Our target is an ArpU family transcriptional regulator from Weissella ceti, and the binder is a 73-residue minibinder.

Target sequence: MALLPELDKRKTIDNVRYLFEKELPRLENMARVSLGSPTISNMPSSRPDGNGNDQKFTDAIWAKNIITNIKAACEYMPEPYRTMLKLRYFDKLTWQAIEERMYISERVGQKRIEQAFMYFAESFYETDDLRVNK

Starting binder sequence: SDAHFEAFRRGQALKREIKRAMREADTDEIRRISREADALLRQVLDGTEEELEAKLRDLADRLERSEEEQARQ

Co-folded model of the target and the binder:
């Protein structure tokens, strides 16, 4: 088997945290556009200011795709890390509620979520490679 | 470092190598290797981890031998 480069754990965790805390809410907002079929044009030169609804549909479809890939990467990782990510970022539980449900201390929870981010980065690389090598 | 995490990383890398190898030559042996790798990674996800490193190494060796045989043809 080929050797794998050593990961920069801090930077990798920072990238995954940014995805879940900043990018995911933006993607969810973009995906909420629930509109009918987009208008189809024979002319590829349509400008965004004259065709804003088509851009919103395109952005929504793209965002839904990325969210689907995030959810898939969450499913392709071991427990207890899979459940922790789903509770926090899709069920929207507070950290305190997660700690109570999982019967863990704050310190254990912090270590567990950081390890969950490492597993996530390894599962998500085909969509966006959040891993950083030392 | 977490030994389980490093084995998971190697398993994901092997899955990528198998996908590439299948595109180049879709053989019965590579299909068997792919099914065994999928089953092994599902065991990792279910928390069953015994001999994970050794099993991953065996699959990687089989893939290498299969690719060498294909290159000679």
């Amino acid at each position: 088997m080929a050797l794998l480069p050593e990961l920069d754990k801090r930077k990798t965790i920072d990238n995954v945290r940014y995805l879940f805390e900043k990018e995911l809410p933006r993607l969810e907002n973009m995906a909420r556009v629930s509109l009918g079929s987009p208008t189809i044009s024979n002319m590829p030169s349509s400008r965004p200011d004259g065709n804003g609804n088509d851009q919103k549909f395109t952005d929504a479809i793209w965002a839904k795709n990325i969210i689907t890939n995030i959810k898939a990467a969450c499913e392709y990782m071991p427990e207890p890390y899979r459940t922790m990510l789903k509770l926090r970022y899709f069920d929207k539980l507070t950290w305190q509620a997660i700690e109570e449900r999982m019967y863990i201390s704050e310190r254990v929870g912090q270590k567990r979520i950081e390890q969950a981010f490492m597993y996530f980065a390894e599962s998500f690389y085909e969509t966006d490679d959040l891993r950083v090598n030392k | 470092s977490d030994a389980h995490f490093e084995a998971f990383r190697r398993g994901q890398a092997l899955k990528r190598e198998i996908k590439r190898a299948m595109r180049e030559a879709d053989t019965d042996e590579i299909r068997r290797i792919s099914r065994e790798a999928d089953a092994l990674l599902r065991q990792v996800l279910d928390g069953t981890e015994e001999e994970l490193e050794a099993k991953l190494r065996d699959l990687a060796d089989r893939l290498e031998r299969s690719e060498e045989e294909q290159a000679r043809q």

Nobody has measured binding here: the structures, and every gain or loss I describe, are outputs of a structure prediction model.

## Candidate 1: F8M with L45Q

Two swaps to begin: F8M on the binder's helix 1 and L45Q on its helix 2. The result is a large predicted loss, so the parent sequence stays as it is. In the parent, F8 lies against the target's Y119 and E122, while L45 covers the target's Y76, M77 and P78. With both swaps in, the model no longer settles on a placement for the binder. One plausible reason is that M8 gives up an aromatic ring and Q45 puts a polar group where a greasy one sat, but the pair can't tell us which matters more.

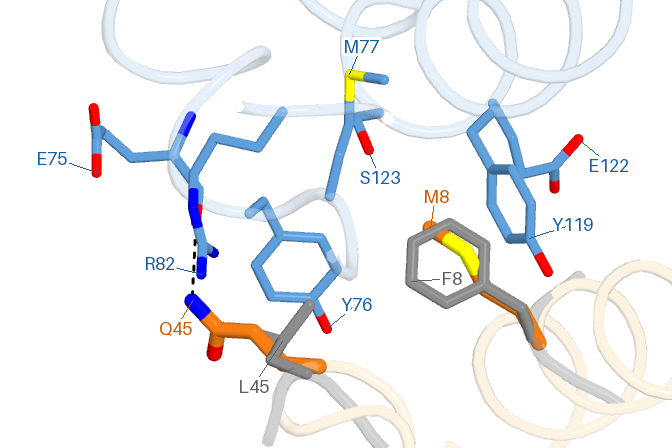
F8M and L45Q near target residues Y76, M77, Y119 and E122, with the old side chains in gray, the new ones in orange and the target in blue. In every panel, a dashed line is a polar contact in that particular model; the text counts only contacts that most of the models share.

## Candidate 2: D38V

Next, a single swap on helix 2 of the binder, D38V. It brings a large predicted loss, and D38 stays. This one is a puzzle, because D38 has no lasting contact with the target in the parent model. Yet with V38 the predicted docking falls apart. The contacts don't explain it.

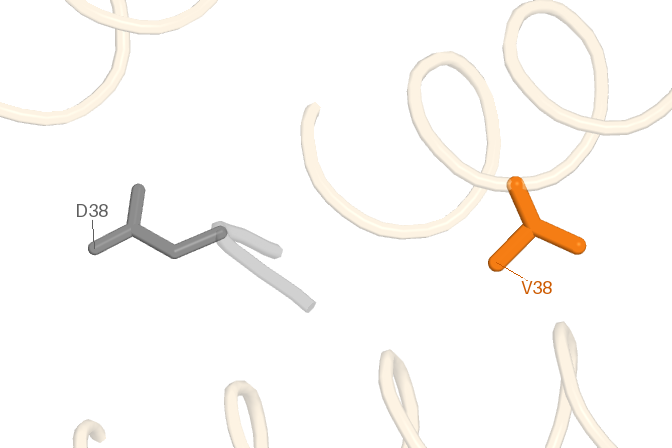
D38V, laid onto the earlier design's pose, with no target residue close enough to be drawn.

## Candidate 3: F8M with R16E

F8M returns, now beside R16E, further along the binder's helix 1. Again we see a large predicted loss, and neither swap is kept. R16 starts out hydrogen-bonded to the target's Y125 and resting against it, with the target's R131 close by as a like charge. E16 reverses the binder's charge there, and the model finds no dependable pose. Since F8M is present too, the loss can't be pinned on the charge.

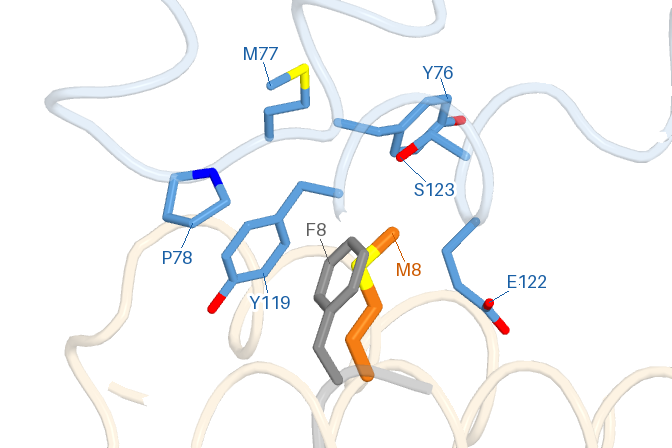
F8M beside target residues Y76, M77, P78, Y119, E122 and S123.

## Candidate 4: L45W

Now L45W, on its own. This is a large predicted loss, and L45 remains in the parent sequence. L45 sits on the target's Y76, M77 and P78, a largely nonpolar patch. W45 is nonpolar too, so greasiness alone isn't enough. Its bulk may be the trouble, though with no trustworthy pose to inspect, that is only an inference.

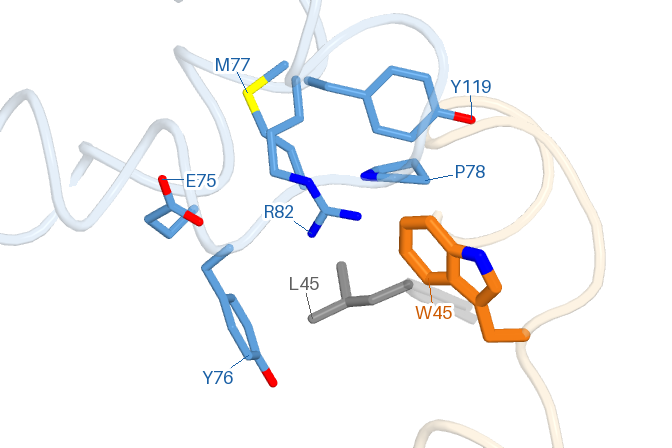
L45W, laid onto the earlier design's pose, near target residues Y76, M77, P78 and Y119.

## Candidate 5: D2N with L45W

Here L45W comes with D2N, near the start of the binder's helix 1. The pair gives a large predicted loss, and the parent sequence carries on unchanged. D2 makes no steady contact with the target at this stage, and N2 removes its negative charge. L45W has already failed to keep the predicted docking by itself, and adding N2 doesn't restore it. What D2N would do alone, we can't say.

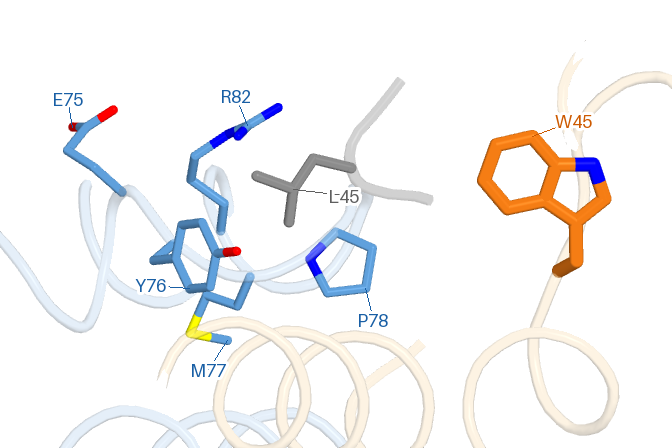
L45W, laid onto the earlier design's pose, near target residues E75, Y76, M77, P78 and R82.

## Candidate 6: F8L with K15W

Both swaps are on helix 1 of the binder: F8L and K15W. Together they produce a large predicted loss, and both are dropped. F8 had been against the target's Y119 and E122, and K15 only grazed the target's Y76. L8 is still nonpolar but has no ring, while W15 trades a charged chain for a bulky aromatic one. The binder's placement becomes uncertain, and either swap could be responsible.

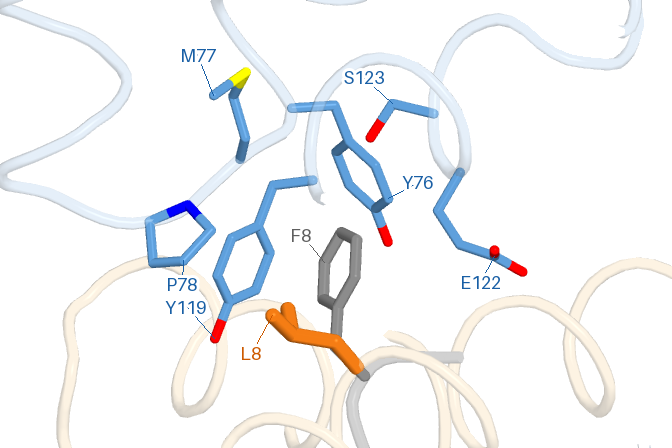
F8L, laid onto the earlier design's pose, near target residues Y76, M77, P78, Y119 and E122.

## Candidate 7: F8R with A60I

F8R puts a positive charge on helix 1, and A60I enlarges a small side chain on the binder's helix 3. The outcome is a large predicted loss; F8 and A60 both stay. One might expect R8 to like the target's E122, which F8 already touches. If that attraction exists, it isn't enough to hold a convincing pose. A60, meanwhile, was resting on the target's M1, so the larger I60 may contribute as well.

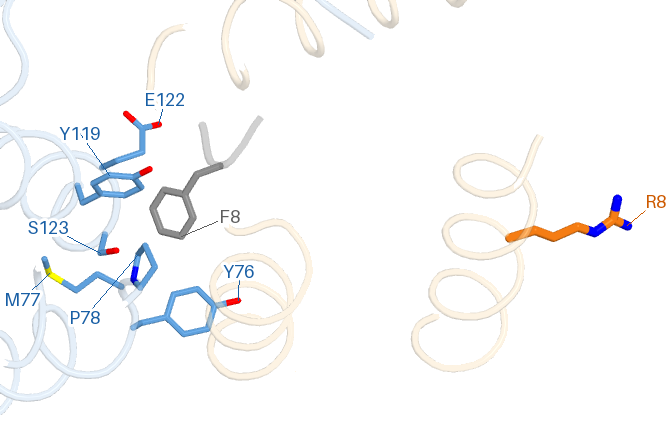
F8R, laid onto the earlier design's pose, near target residues Y76, M77, P78, Y119 and E122.

## Candidate 8: F8Y

Position 8 again, this time as a lone swap, F8Y. There is essentially no predicted change, and the parent sequence keeps F8. Y8 still lies against the target's Y119 and E122, adds P78, and its side chain hydrogen-bonds to the backbone of the target's Y76. Keeping the aromatic ring probably helps preserve the pose. The extra contacts, however, buy no predicted advantage.

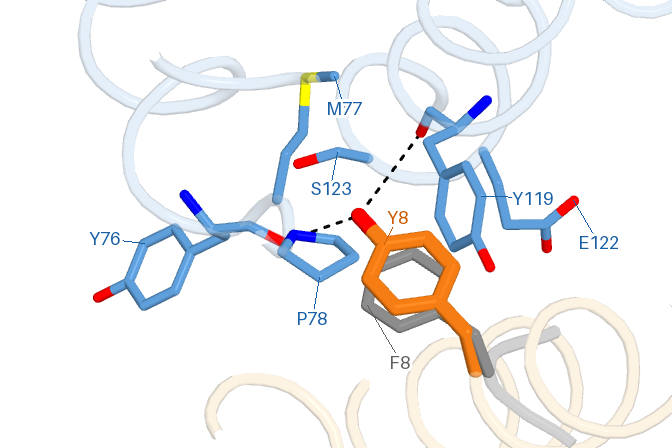
F8Y near target residues Y76, P78, Y119 and E122.

## Candidate 9: R9H with L45F

R9H on helix 1 is paired with L45F on helix 2. That is a large predicted loss, and neither is carried forward. R9 is a busy binder residue: it forms a salt bridge with the target's E122, its side chain hydrogen-bonds to the backbone of P5, and it rests on L4 and L7. H9 is shorter and less reliably charged, which may weaken that network. F45 is also larger than L45, so the blame stays shared.

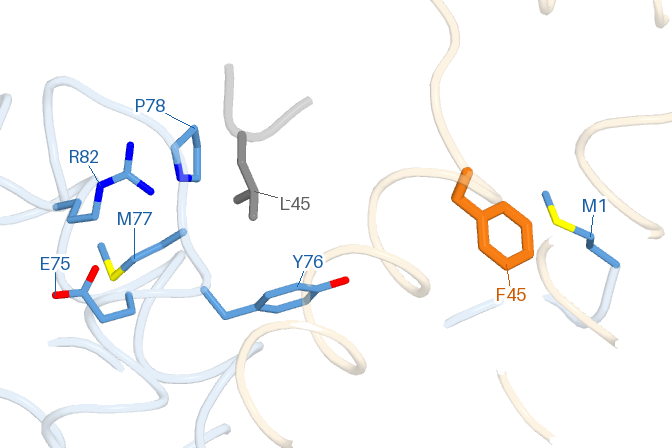
L45F, laid onto the earlier design's pose, near target residues Y76, M77, P78 and R82.

## Candidate 10: F5I with R9H

R9H returns, with F5I one turn earlier on the binder's helix 1. We get another large predicted loss, and both original residues stay. F5 nestles against the target's L7, M118 and Y119, and its backbone hydrogen-bonds to Y119. I5 keeps the nonpolar character but loses the ring, while H9 again replaces the arginine facing E122. The model can't place this binder with any certainty, and the two effects can't be separated.

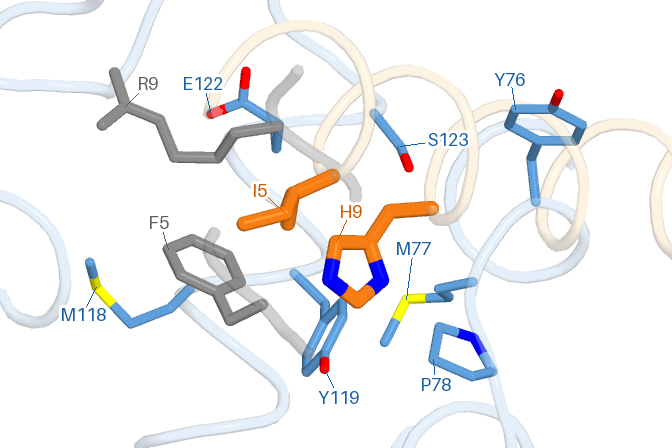
F5I and R9H, laid onto the earlier design's pose, near target residues M118, Y119 and E122.

## Candidate 11: Q12M

A single swap in the middle of helix 1: Q12M. It's a predicted gain, and M12 joins the parent sequence. Q12 had touched the target's Y76 and E122; M12 keeps Y76 and lets E122 go. So the count of partners falls while the prediction improves. A flexible, nonpolar side chain probably suits the aromatic ring of Y76 better than a polar amide does.

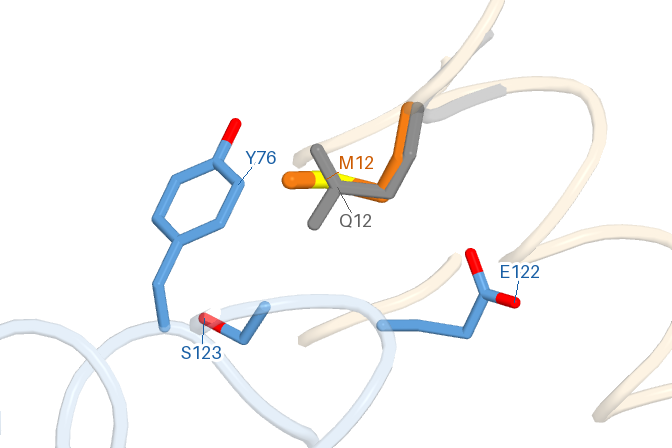
Q12M near target residues Y76, E122 and S123.

## Candidate 12: L41V with L63F

With M12 in place, the swaps are L41V on helix 2 and L63F on helix 3. Together they give a predicted gain, and both are kept. V41 makes only light contact with the target's Y76 and P78, and F63 doesn't touch the target at all. The changes appear elsewhere: F8 now reaches Y76, and M12 reaches E122 and S123, while H4 loses its contacts with P78 and Y119. The direct contacts don't explain the gain, nor which swap brings it.

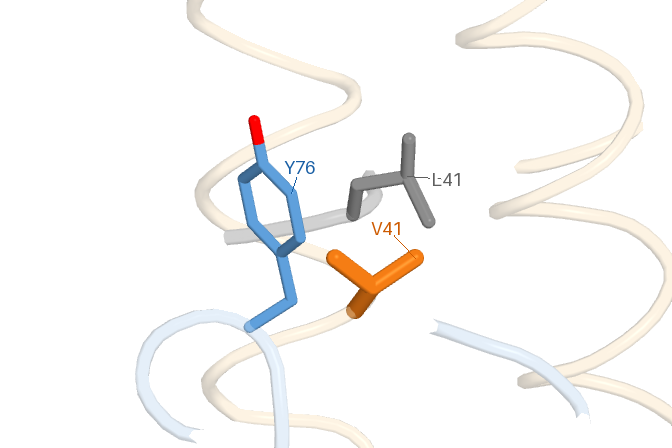
L41V near target residue Y76.

## Candidate 13: F8H with L45E

Two much-visited positions change at once: F8H and L45E. The pair brings a predicted gain, and both swaps enter the parent sequence. H8 still rests on the target's Y119 and E122, and its side chain hydrogen-bonds to the backbone of Y76. E45 stays against P78 and Y81 and adds a hydrogen bond to Y119. Nearby, the binder's R42 gains a salt bridge with the target's E75, though F5 loses its backbone hydrogen bond to Y119. Polar side chains may work here because they find polar partners, but the credit belongs to the pair.

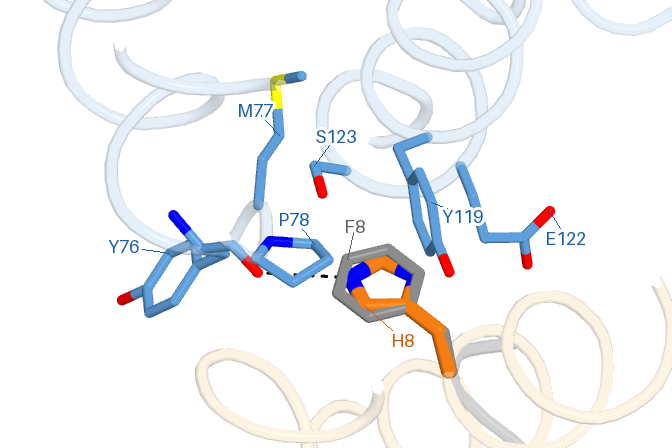
F8H near target residues Y76, M77, P78, Y119, E122 and S123.

## Candidate 14: R42Y with V44I

Both swaps sit on the binder's helix 2: R42Y and V44I. This is a large predicted loss, and R42 and V44 stay. R42 had a salt bridge with the target's E75 and a side-chain hydrogen bond to that residue's backbone. Y42 turns to R82 instead, with a hydrogen bond. I44 keeps the same neighbors as V44, P78 and Y119. Losing the positive charge opposite E75 is the likelier cause, although V44I was never tried alone.

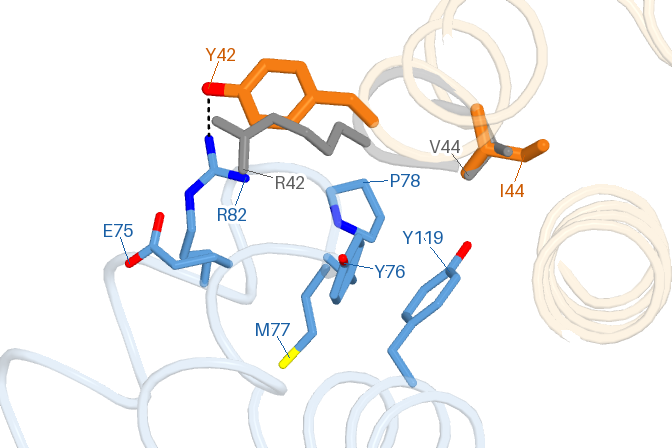
R42Y and V44I near target residues E75, Y76, P78, R82 and Y119.

## Candidate 15: F5V with R9I

Back on helix 1, the swaps are F5V and R9I. They give a large predicted loss, and the parent sequence is unchanged. V5 touches the target's Q115 and Y119 but no longer L7 or M118. I9 meets M118, Y119 and E122, yet can't form the salt bridge to E122 that R9 had. The binder also docks differently, so these contacts aren't a like-for-like comparison.

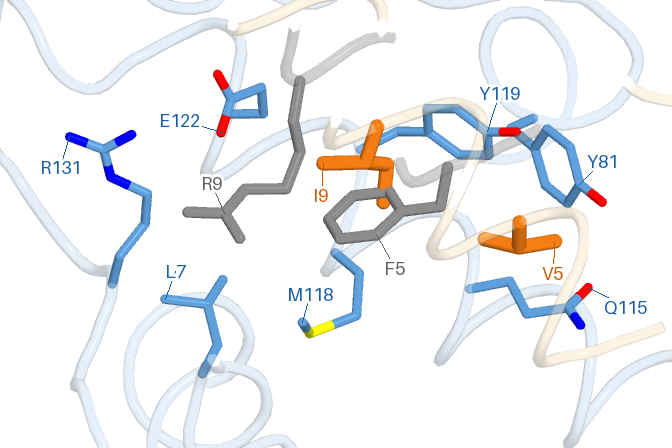
F5V and R9I near target residues L7, Q115, M118, Y119 and E122.

## Candidate 16: R16K with E49P

R16K is a like-for-like charge on helix 1; E49P falls at the start of helix 3. The result is a predicted gain, and both are carried forward. K16 keeps the target's Y125 and adds E126, an acidic residue that should suit a lysine. P49, like E49, doesn't touch the target. Elsewhere F5 gains contact with E122 and H8 a hydrogen bond to S123, while R42 rests less on E75. The two swaps' shares remain unknown.

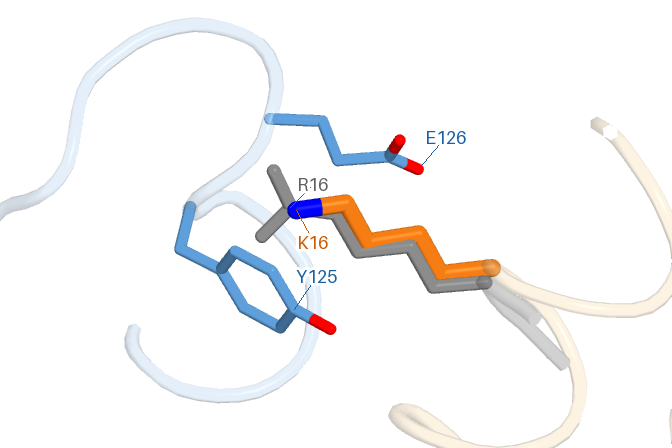
R16K near target residues Y125 and E126.

## Candidate 17: F5I with R10K

F5I comes back, now with R10K beside it on helix 1. It's a large predicted loss, and neither swap is adopted. I5 keeps the target's M118 and Y119 and picks up Q115, but misses L7 and E122. R10 only brushed M1 and L4, and K10 touches nothing steadily. R9 also loses its hydrogen bond to the backbone of P5. The smaller, ringless I5 probably fills this pocket less well, though R10K shares the test.

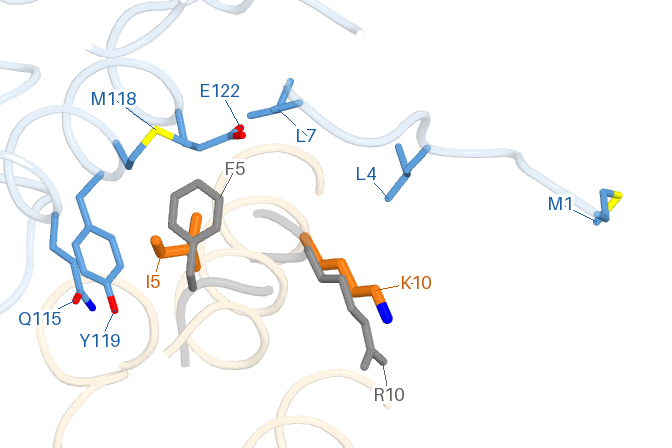
F5I and R10K near target residues M1, L4, L7, M118, Y119 and E122.

## The best design

The best design is candidate 16, a large predicted gain over the start. It carries Q12M, L41V, L63F, F8H, L45E, R16K and E49P.

Final binder sequence: SDAHFEAHRRGMALKKEIKRAMREADTDEIRRISREADALVRQVEDGTPEELEAKLRDLADRFERSEEEQARQ

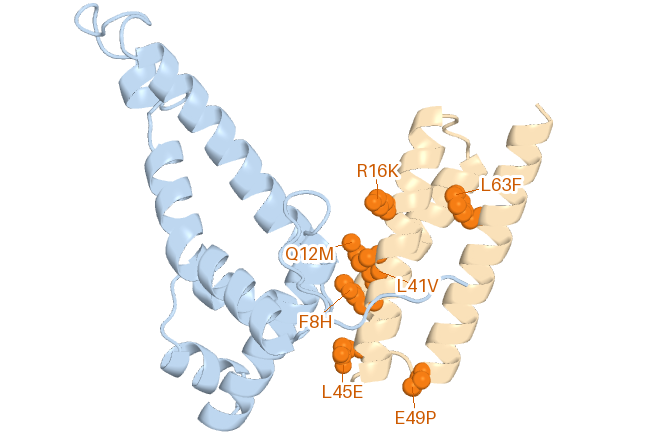
The whole final complex, with the target in pale blue, the binder in pale orange and the side chains that differ from the start as orange spheres.

## What this target wants

The predictions favor a binder whose helix 1 carries most of the interface, with helix 2 closing over the target's Y76 and P78.

At position 5, keep phenylalanine against L7, M118 and Y119; I and V both accompany large predicted losses, though always with a second swap. At position 9, keep arginine, which pairs with E122 and reaches the backbone of P5. H and I fare badly there, again never alone.

Position 12 gives the cleanest lesson: a nonpolar methionine against Y76 is a predicted gain by itself. Position 8 accepts F or Y equally, and H works alongside E45. M, L and R there appear only in losing pairs.

At position 45, avoid bulk: W loses on its own, and F loses in company. Glutamate works together with H8, while glutamine lost together with M8, so polarity alone doesn't settle the matter.

Positive charge is favored at position 42, facing E75, and at position 16, near Y125 and E126, with the caution that both were tested only in pairs. Finally, leave D38 alone: D38V is a large predicted loss by itself, for reasons the contacts don't reveal.